Client: The target is a leucine-rich repeat domain-containing protein from Aphanizomenonaceae, possibly just one domain of it.

Its sequence: MKLSVVATTIFTLTLGFYTPKVTAAPIKTPKTFTEWCQQKASLPQETRRTVEALLNVAETQNCSQANQTLTNLTFLDLGGNKISDIKPLSNLTKLTTLYLG

The starting 85-residue minibinder: EEISIFLRFYKDKNEYFFLIKLTIRSRDDEYVFEENAPLTPESLEELRREFEEIIKKSKDKERLRRIFDSIMEMIEERLKKVLAQ

Structure prediction before any mutation:
């Protein structure tokens, strides 16, 4: 195989495990929960965890149905889900109170 | 650590504002941060500095940084909409 590729990234391969990976790059930043949800399989684990928790709150696996339910909420309790990335909530403009546990 | 976030955007006399309250609870401590500020690039820069100070004092820095980055993106998106009017 090609060892030269590894050597090219050189003395900086000792990076943190949260450095973006190739799988996180290809598509434009999602703006709606529907978009976050539709690309769930390609999201980093922390982001995917939030999307899955939101689908559970909405009681559906359908991205558009979940988006409709979630956009009406003013309060959201995501406790018990180890949430650390709340970017999938960014289009939920009626939310004023969020509990993450 | 348990985290609660209150975030509200509002308009007063043709000016836009945000109100944010963060409650961070651990087993023995509770930290509350509250800020009411105009929705402007300058306020967002100051909020980012305040978030960095909170992160420095926390135990779970990575989790808070991810949460705070998301909050900043939400406020920045709202500021973009206001500036586009």
């Amino acid at each position: 195989m090609k060892l030269s590729v590894v050597a090219t990234t050189i003395f900086t391969l000792t990076l943190g495990f949260y450095t973006p990976k190739v799988t996180a790059a290809p598509i434009k930043t999602p703006k709606t929960f529907t978009e976050w949800c539709q690309q769930k399989a390609s999201l980093p684990q922390e982001t995917r965890r939030t999307v899955e928790a939101l689908l559970n709150v909405a009681e559906t696996q359908n991205c558009s149905q979940a988006n409709q339910t979630l956009t009406n909420l003013t309060f959201l309790d995501l406790g018990g889900n180890k949430i650390s990335d709340i970017k999938p909530l960014s289009n939920l403009t009626k939310l004023t109170t969020l509990y993450l546990g | 650590e348990e985290i609660s976030i209150f975030l509200r955007f509002y308009k007063d006399k043709n000016e836009y504002f945000f109100l944010i309250k963060l409650t961070i609870r651990s087993r023995d401590d509770e930290y509350v941060f509250e800020e009411n500020a105009p929705l402007t690039p300058e306020s967002l820069e100051e909020l980012r500095r305040e978030f960095e100070e909170i992160i420095k004092k926390s135990k779970d820095k990575e989790r808070l940084r991810r949460i705070f980055d998301s909050i900043m993106e939400m406020i920045e998106e709202r500021l973009k909409k206001v500036l586009a009017q």

Where is the site?

Consultant: The binder's first strand pairs with the target strand around Leu98 and Leu100, while its second helix lies against the target's Ser84 to Ser90. All structures and outcomes here are predictions, untested by experiment.

Client: Take E1K/I5Y/L7V first. Binder Glu1 grazes target Gly101, while Ile5 and Leu7 form backbone hydrogen bonds with target Leu98 and Thr96.

Consultant: Computed binding falls sharply, and no reliable pose emerges. Tyrosine may be too bulky against target Leu98, though any of the three could contribute. The starting design remains the current lead.

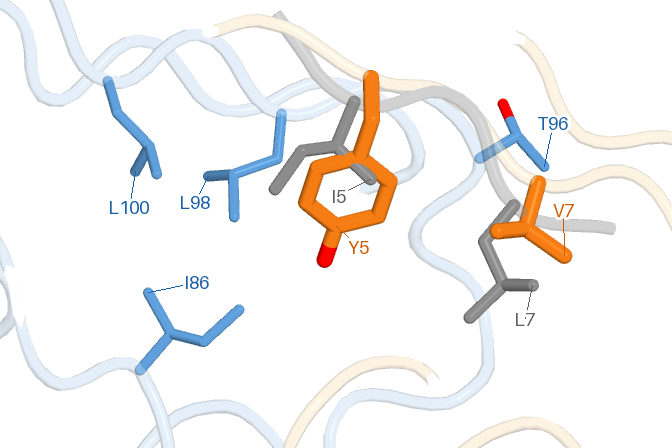
I5Y and L7V near target Thr96 and Leu98, with old side chains gray, new ones orange and target residues blue. Here and below, any dashes link polar atoms that lie close in one sampled model; the description keeps to bonds found in a majority of the models.

Client: What about E2D/F6Y/I67F? Binder Glu2 hydrogen-bonds to target Tyr99, Phe6 rests on target Thr96, and Ile67 meets target Ser84 and Leu100.

Consultant: It ranks lower, without a dependable pose. Aspartate's shorter reach or crowding by the Phe67 ring might be responsible.

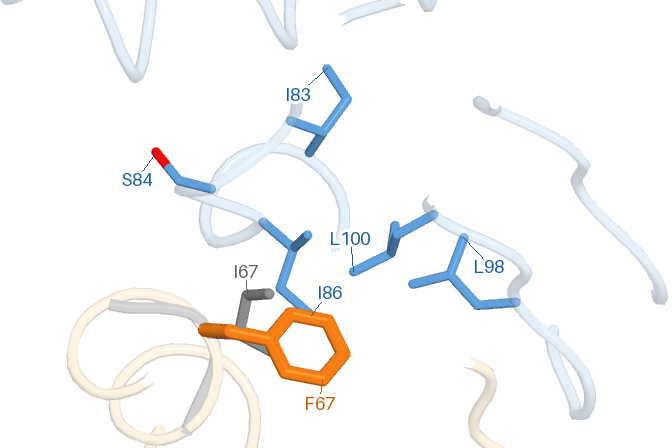
I67F overlaid on the earlier pose, near target Ser84 and Leu100.

Client: And E2F/I5L/R66H? Alongside the Glu2 and Ile5 contacts, binder Arg66 forms a salt bridge with target Glu46.

Consultant: The modelled interface deteriorates. Leu5 preserves its contacts, but Phe2 cannot hydrogen-bond to target Tyr99, and His66 only brushes target Ser84. Losing those polar links probably costs something.

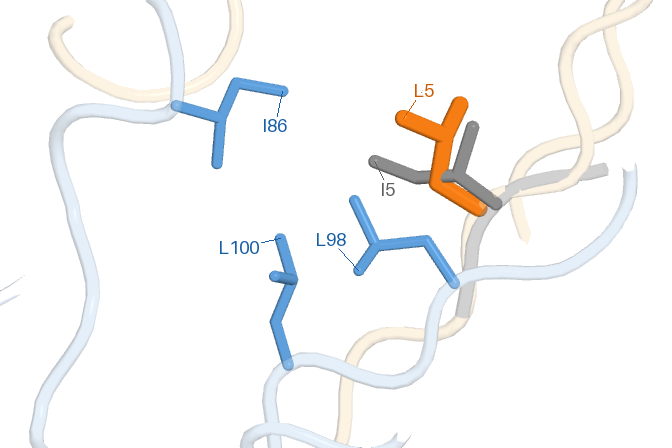
I5L beside target Leu98 and Leu100.

Client: How does S4N/I67L/E73V fare? Binder Ser4 and Glu73 only skim the target, while Ile67 contacts its Ser84 and Leu100.

Consultant: Computed binding goes up, making this the current lead. Leu67 keeps the backbone bond to target Ser84, Asn4 touches lightly, and Val73 has no steady contact. The strand pairing slides by two residues: binder Ile5 now pairs with target Leu100, and Leu7 with target Leu98. That register may fit better, but no single substitution can be credited.

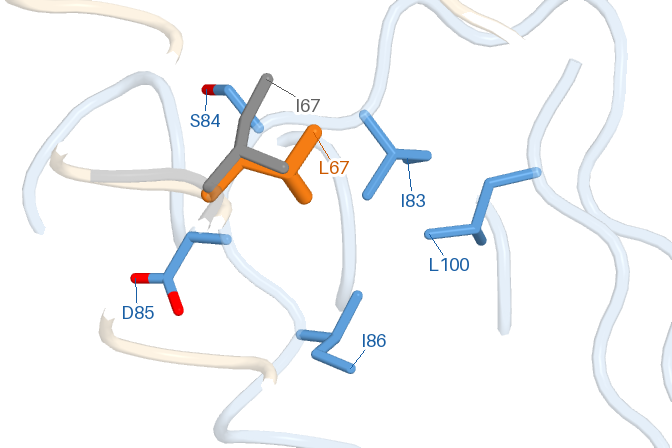
I67L near target Ser84 and Leu100, with the old binder overlaid on the new pose.

Client: Next is N4Q/F6Y/E34W. Binder Asn4 grazes the target strand's end, Phe6 lies on target Thr97, and Glu34 has no stable contact.

Consultant: This one ranks lower. Tyr6 moves to target Thr96, Gln4 touches lightly, and Trp34 stays clear. The strand slips back toward its original register, which likely explains the drop.

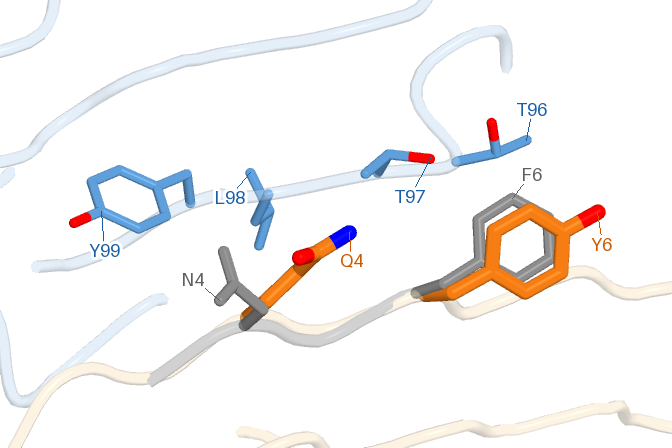
F6Y and N4Q along target Thr96 to Tyr99, with the old binder overlaid on the new pose.

Client: What of R8Q/V32F? Binder Arg8 brushes target Thr96 and Thr97, and Val32 makes no lasting contact.

Consultant: The modelled interface improves, and both substitutions join the current lead. Gln8 hydrogen-bonds to target Thr97, whose hydroxyl suits a neutral amide. That is a plausible cause, although Phe32, still off the interface, could help indirectly.

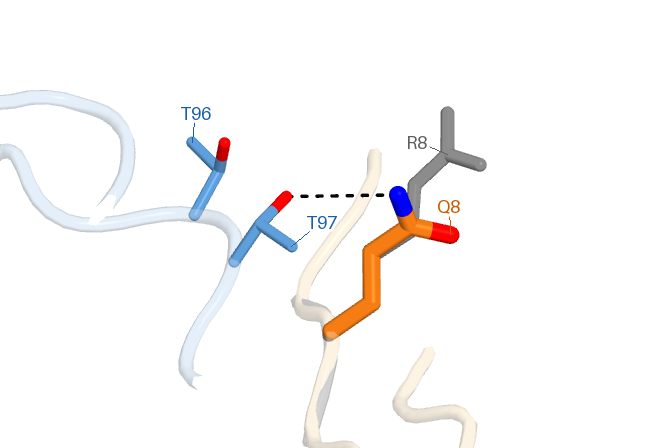
R8Q beside target Thr96 and Thr97.

Client: Then Q8L/F9H/S70Q? Binder Gln8 bonds to target Thr97, Phe9 pairs with target Thr96, and Ser70 hydrogen-bonds to target Ile86's backbone.

Consultant: It ranks far lower, with no trustworthy pose. Leucine's side chain cannot hydrogen-bond, and glutamine may be too long for serine's snug position.

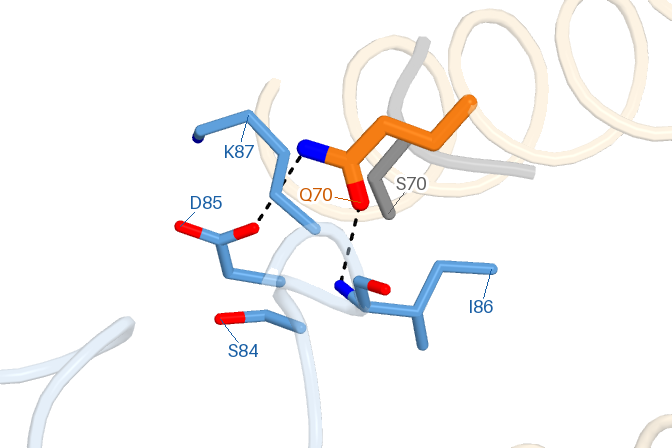
S70Q near target Asp85 and Ile86.

Client: Consider N4G/F6W/R66E. In the current lead, binder Asn4 hydrogen-bonds to target Tyr99, Phe6 contacts target Thr97, and Arg66 pairs with target Glu46.

Consultant: Computed binding drops steeply. The pose shifts, with Trp6 spreading over target Phe75, Thr97 and Tyr99, while Gly4 loses its bond. Glu66 gives up the salt bridge and sits near target Asp85, so charge repulsion probably contributes.

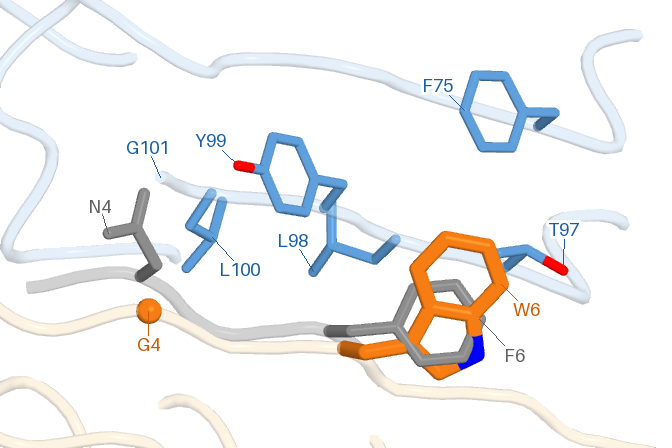
F6W and N4G near target Phe75, Thr97, Tyr99 and Gly101.

Client: And F6Y/L67F? Binder Phe6 sits on target Thr97, and Leu67 on target Ser84.

Consultant: The modelled interface deteriorates badly. Tyr6 adds contact with target Tyr99 and Phe67 with target Leu100, yet the backbone bond to target Ser84 disappears, as do the Asn4 and Gln8 hydrogen bonds. The extra bulk may pry the surfaces apart.

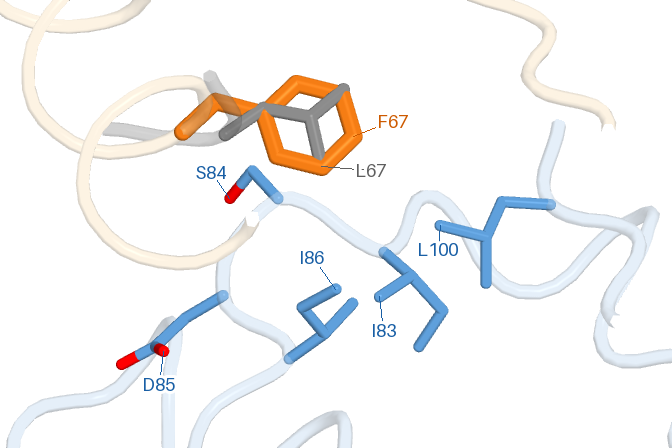
L67F near target Ser84 and Leu100.

Client: How about N4H/Q8M/F9H? The original binder residues hydrogen-bond to target Tyr99, Thr97 and Thr96, respectively.

Consultant: That design ranks much lower. His4 rests against target Tyr99, but Met8 and His9 disengage, and the strand returns to its starting register. The bonds at positions 8 and 9 may help hold the newer alignment.

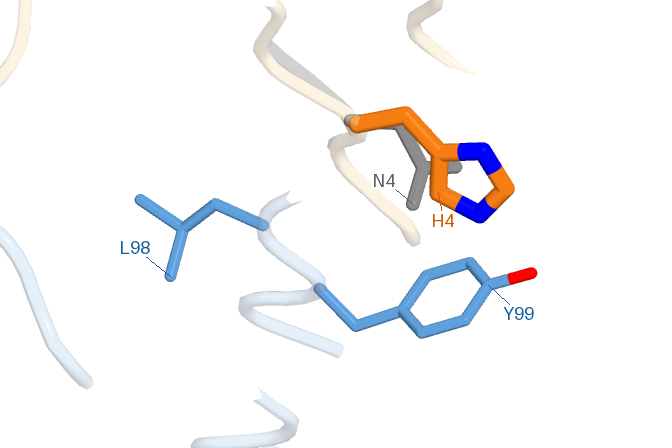
N4H near target Leu98 and Tyr99, with the old binder overlaid on the new pose.

Client: What happens with R66G/S70N/R78F? Binder Arg66 and Ser70 hold target Glu46 and Ile86, while Arg78 hydrogen-bonds to the backbone of target Leu92 and Leu95.

Consultant: Computed binding plunges, and no convincing pose remains. Neither glycine nor phenylalanine can replace arginine's polar contacts, and glycine may also loosen the helix.

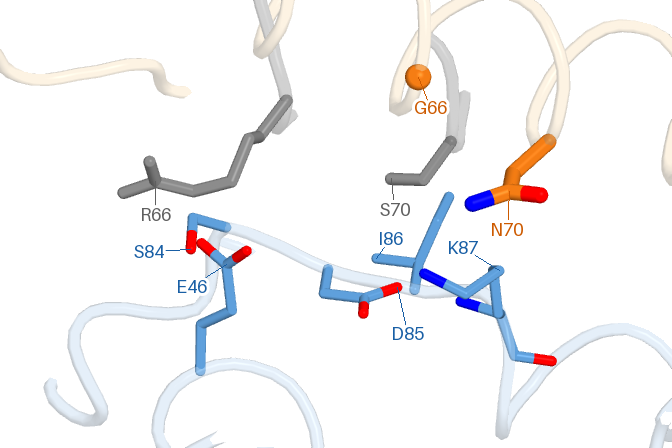
S70N and R66G near target Glu46, Asp85 and Ile86.

Client: Now N4Q/F9M, where binder Asn4 bonds to target Tyr99 and Phe9 pairs with target Thr96?

Consultant: It falls far down the ranking. The pose shifts, Gln4 lands on target Thr97, Met9 loses contact, and Gln8's bond goes too. Methionine has the same backbone, so phenylalanine's ring may help position the strand, though Gln4 could equally disturb it.

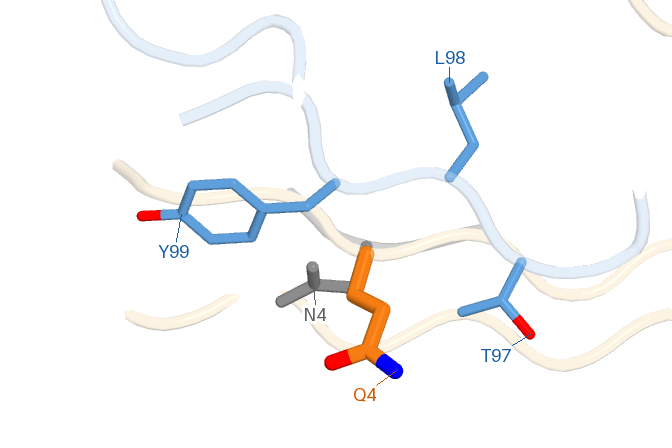
N4Q near target Thr97 and Tyr99, with the old binder overlaid on the new pose.

Client: And Q8R/R78Q? Binder Gln8 bonds to target Thr97, while Arg78 grips the target loop from Leu92 to Leu95.

Consultant: The modelled interface deteriorates severely. Neither new residue keeps a steady contact. Gln78 probably lacks arginine's reach and multiple donors for backbone carbonyls, while Arg8 undoes the bond to target Thr97.

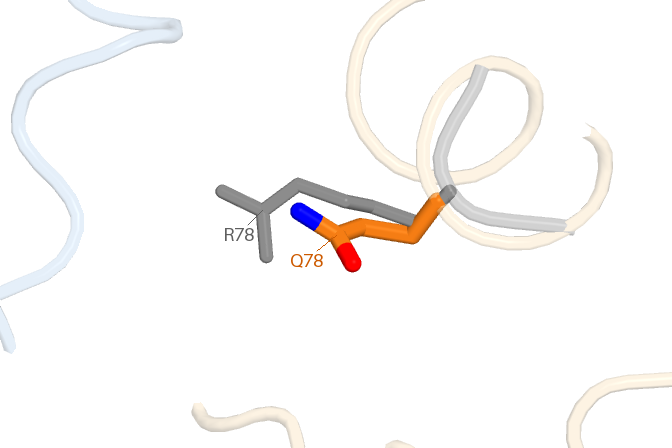
R78Q with the old binder overlaid on the new pose, and no target residue near enough to draw.

Client: What about I3Q/R63S/L67F? Binder Ile3 and Arg63 touch the target only lightly, while Leu67 bonds through its backbone to target Ser84.

Consultant: Computed binding goes down heavily. Gln3 grazes target Ile83 and Ser84, and Ser63 has no stable contact. Phe67 again reaches target Leu100 while the Ser84, Tyr99 and Thr97 bonds vanish, strengthening the suspicion that its ring fits poorly.

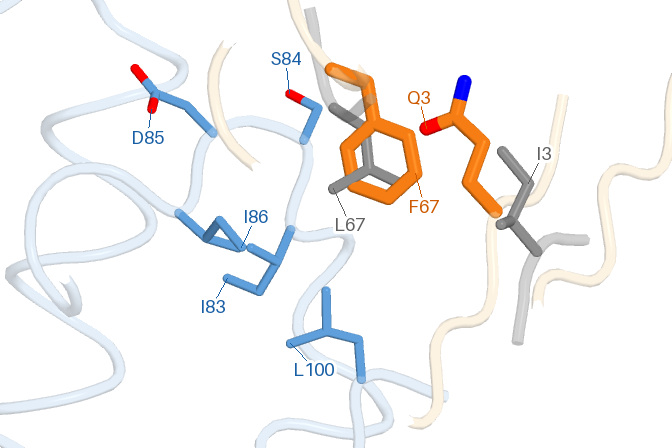
L67F and I3Q near target Ile83, Ser84 and Leu100.

Client: Take I5L/L7I/L67Q. Binder Ile5, Leu7 and Leu67 each pack against and backbone-bond to a target residue: Leu100, Leu98 and Ser84, respectively.

Consultant: The ranking drops a long way. Leu5 and Ile7 retain their pairings, but the pose shifts and Gln67 loses the bond to target Ser84. A polar amide may be unwelcome there, though altered strand packing could also matter.

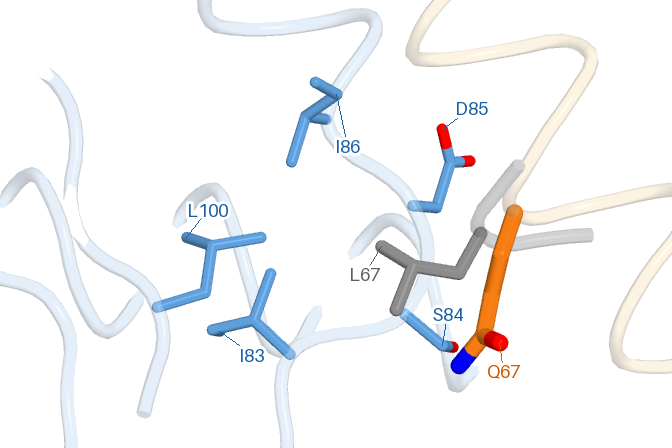
L67Q near target Ser84 and Ile86.

Client: How does R78H/K81R do? Binder Arg78 bonds to the backbone of target Leu92 and Leu95, and both it and Lys81 lean on target Thr93.

Consultant: The modelled interface suffers greatly. Arg81 maintains the Thr93 contact, but His78 only skims the loop, and binder Leu7 stops packing against target Leu98. Histidine is probably too short to make arginine's bonds.

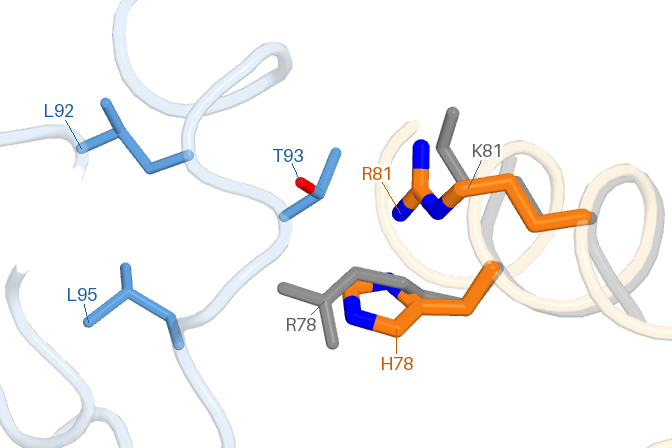
R78H and K81R near target Leu92, Thr93 and Leu95.

Client: And I5V/F6L/P41E? Binder Ile5 pairs with target Leu100, Phe6 lies on target Thr97, and Pro41 has no steady contact.

Consultant: It ranks higher and becomes the current lead. Val5 keeps its pairing, Leu6 settles against target Tyr99, and Gln8 adds packing on target Thr97, although Asn4 loses its hydrogen bond. Smaller hydrophobic side chains may let the strands nest better. The contacts reveal no role for Glu41.

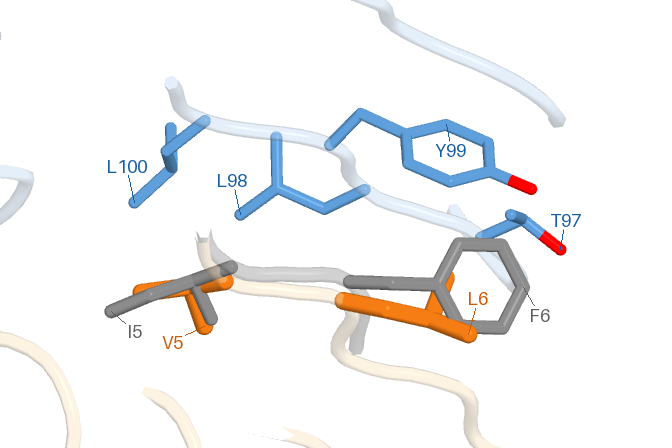
I5V and F6L along target Thr97 to Leu100.

Client: What of L6F/L7S/L67E? Binder Leu6, Leu7 and Leu67 contact target Tyr99, Leu98 and Ser84, respectively.

Consultant: Computed binding goes down sharply, leaving no credible pose. Serine removes hydrophobic cover from target Leu98, and glutamate brings negative charge toward target Asp85. Both seem likelier causes than Phe6, which earlier leads tolerate.

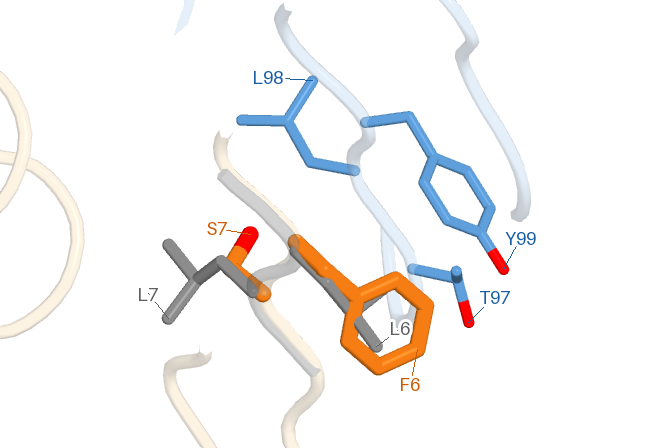
L7S and L6F overlaid on the earlier pose, near target Leu98 and Tyr99.

Client: Which design comes out best overall?

Consultant: The one combining S4N/I67L/E73V, R8Q/V32F and I5V/F6L/P41E. It ranks far above the start, with a confidently predicted interface.

Its sequence: EEINVLLQFYKDKNEYFFLIKLTIRSRDDEYFFEENAPLTEESLEELRREFEEIIKKSKDKERLRRLFDSIMVMIEERLKKVLAQ

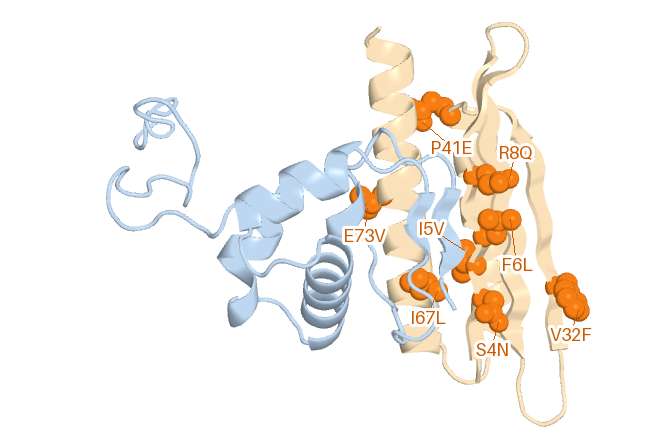
The final complex, with the target pale blue, the binder pale orange, and side chains that differ from the start as orange spheres.

Client: So what does this target want from a binder?

Consultant: The predictions favor a strand whose positions 5, 7 and 9 pair with target Leu100, Leu98 and Thr96. That means modest hydrophobic residues at 5 to 7, glutamine at 8 for target Thr97, and phenylalanine at 9.

On the binder's helix, they favor Arg66 for target Glu46, Leu67 against target Ser84, and a small Ser70 bonding to target Ile86. Binder Ile71 and Met74 cover that isoleucine, while Arg78 and Lys81 hold the target loop around Thr93.

They disfavor tyrosine or tryptophan at 6, aromatic or polar residues at 67, negative charge near target Asp85, and replacing either interface arginine. Because every design changes several residues together, these individual preferences remain inferences.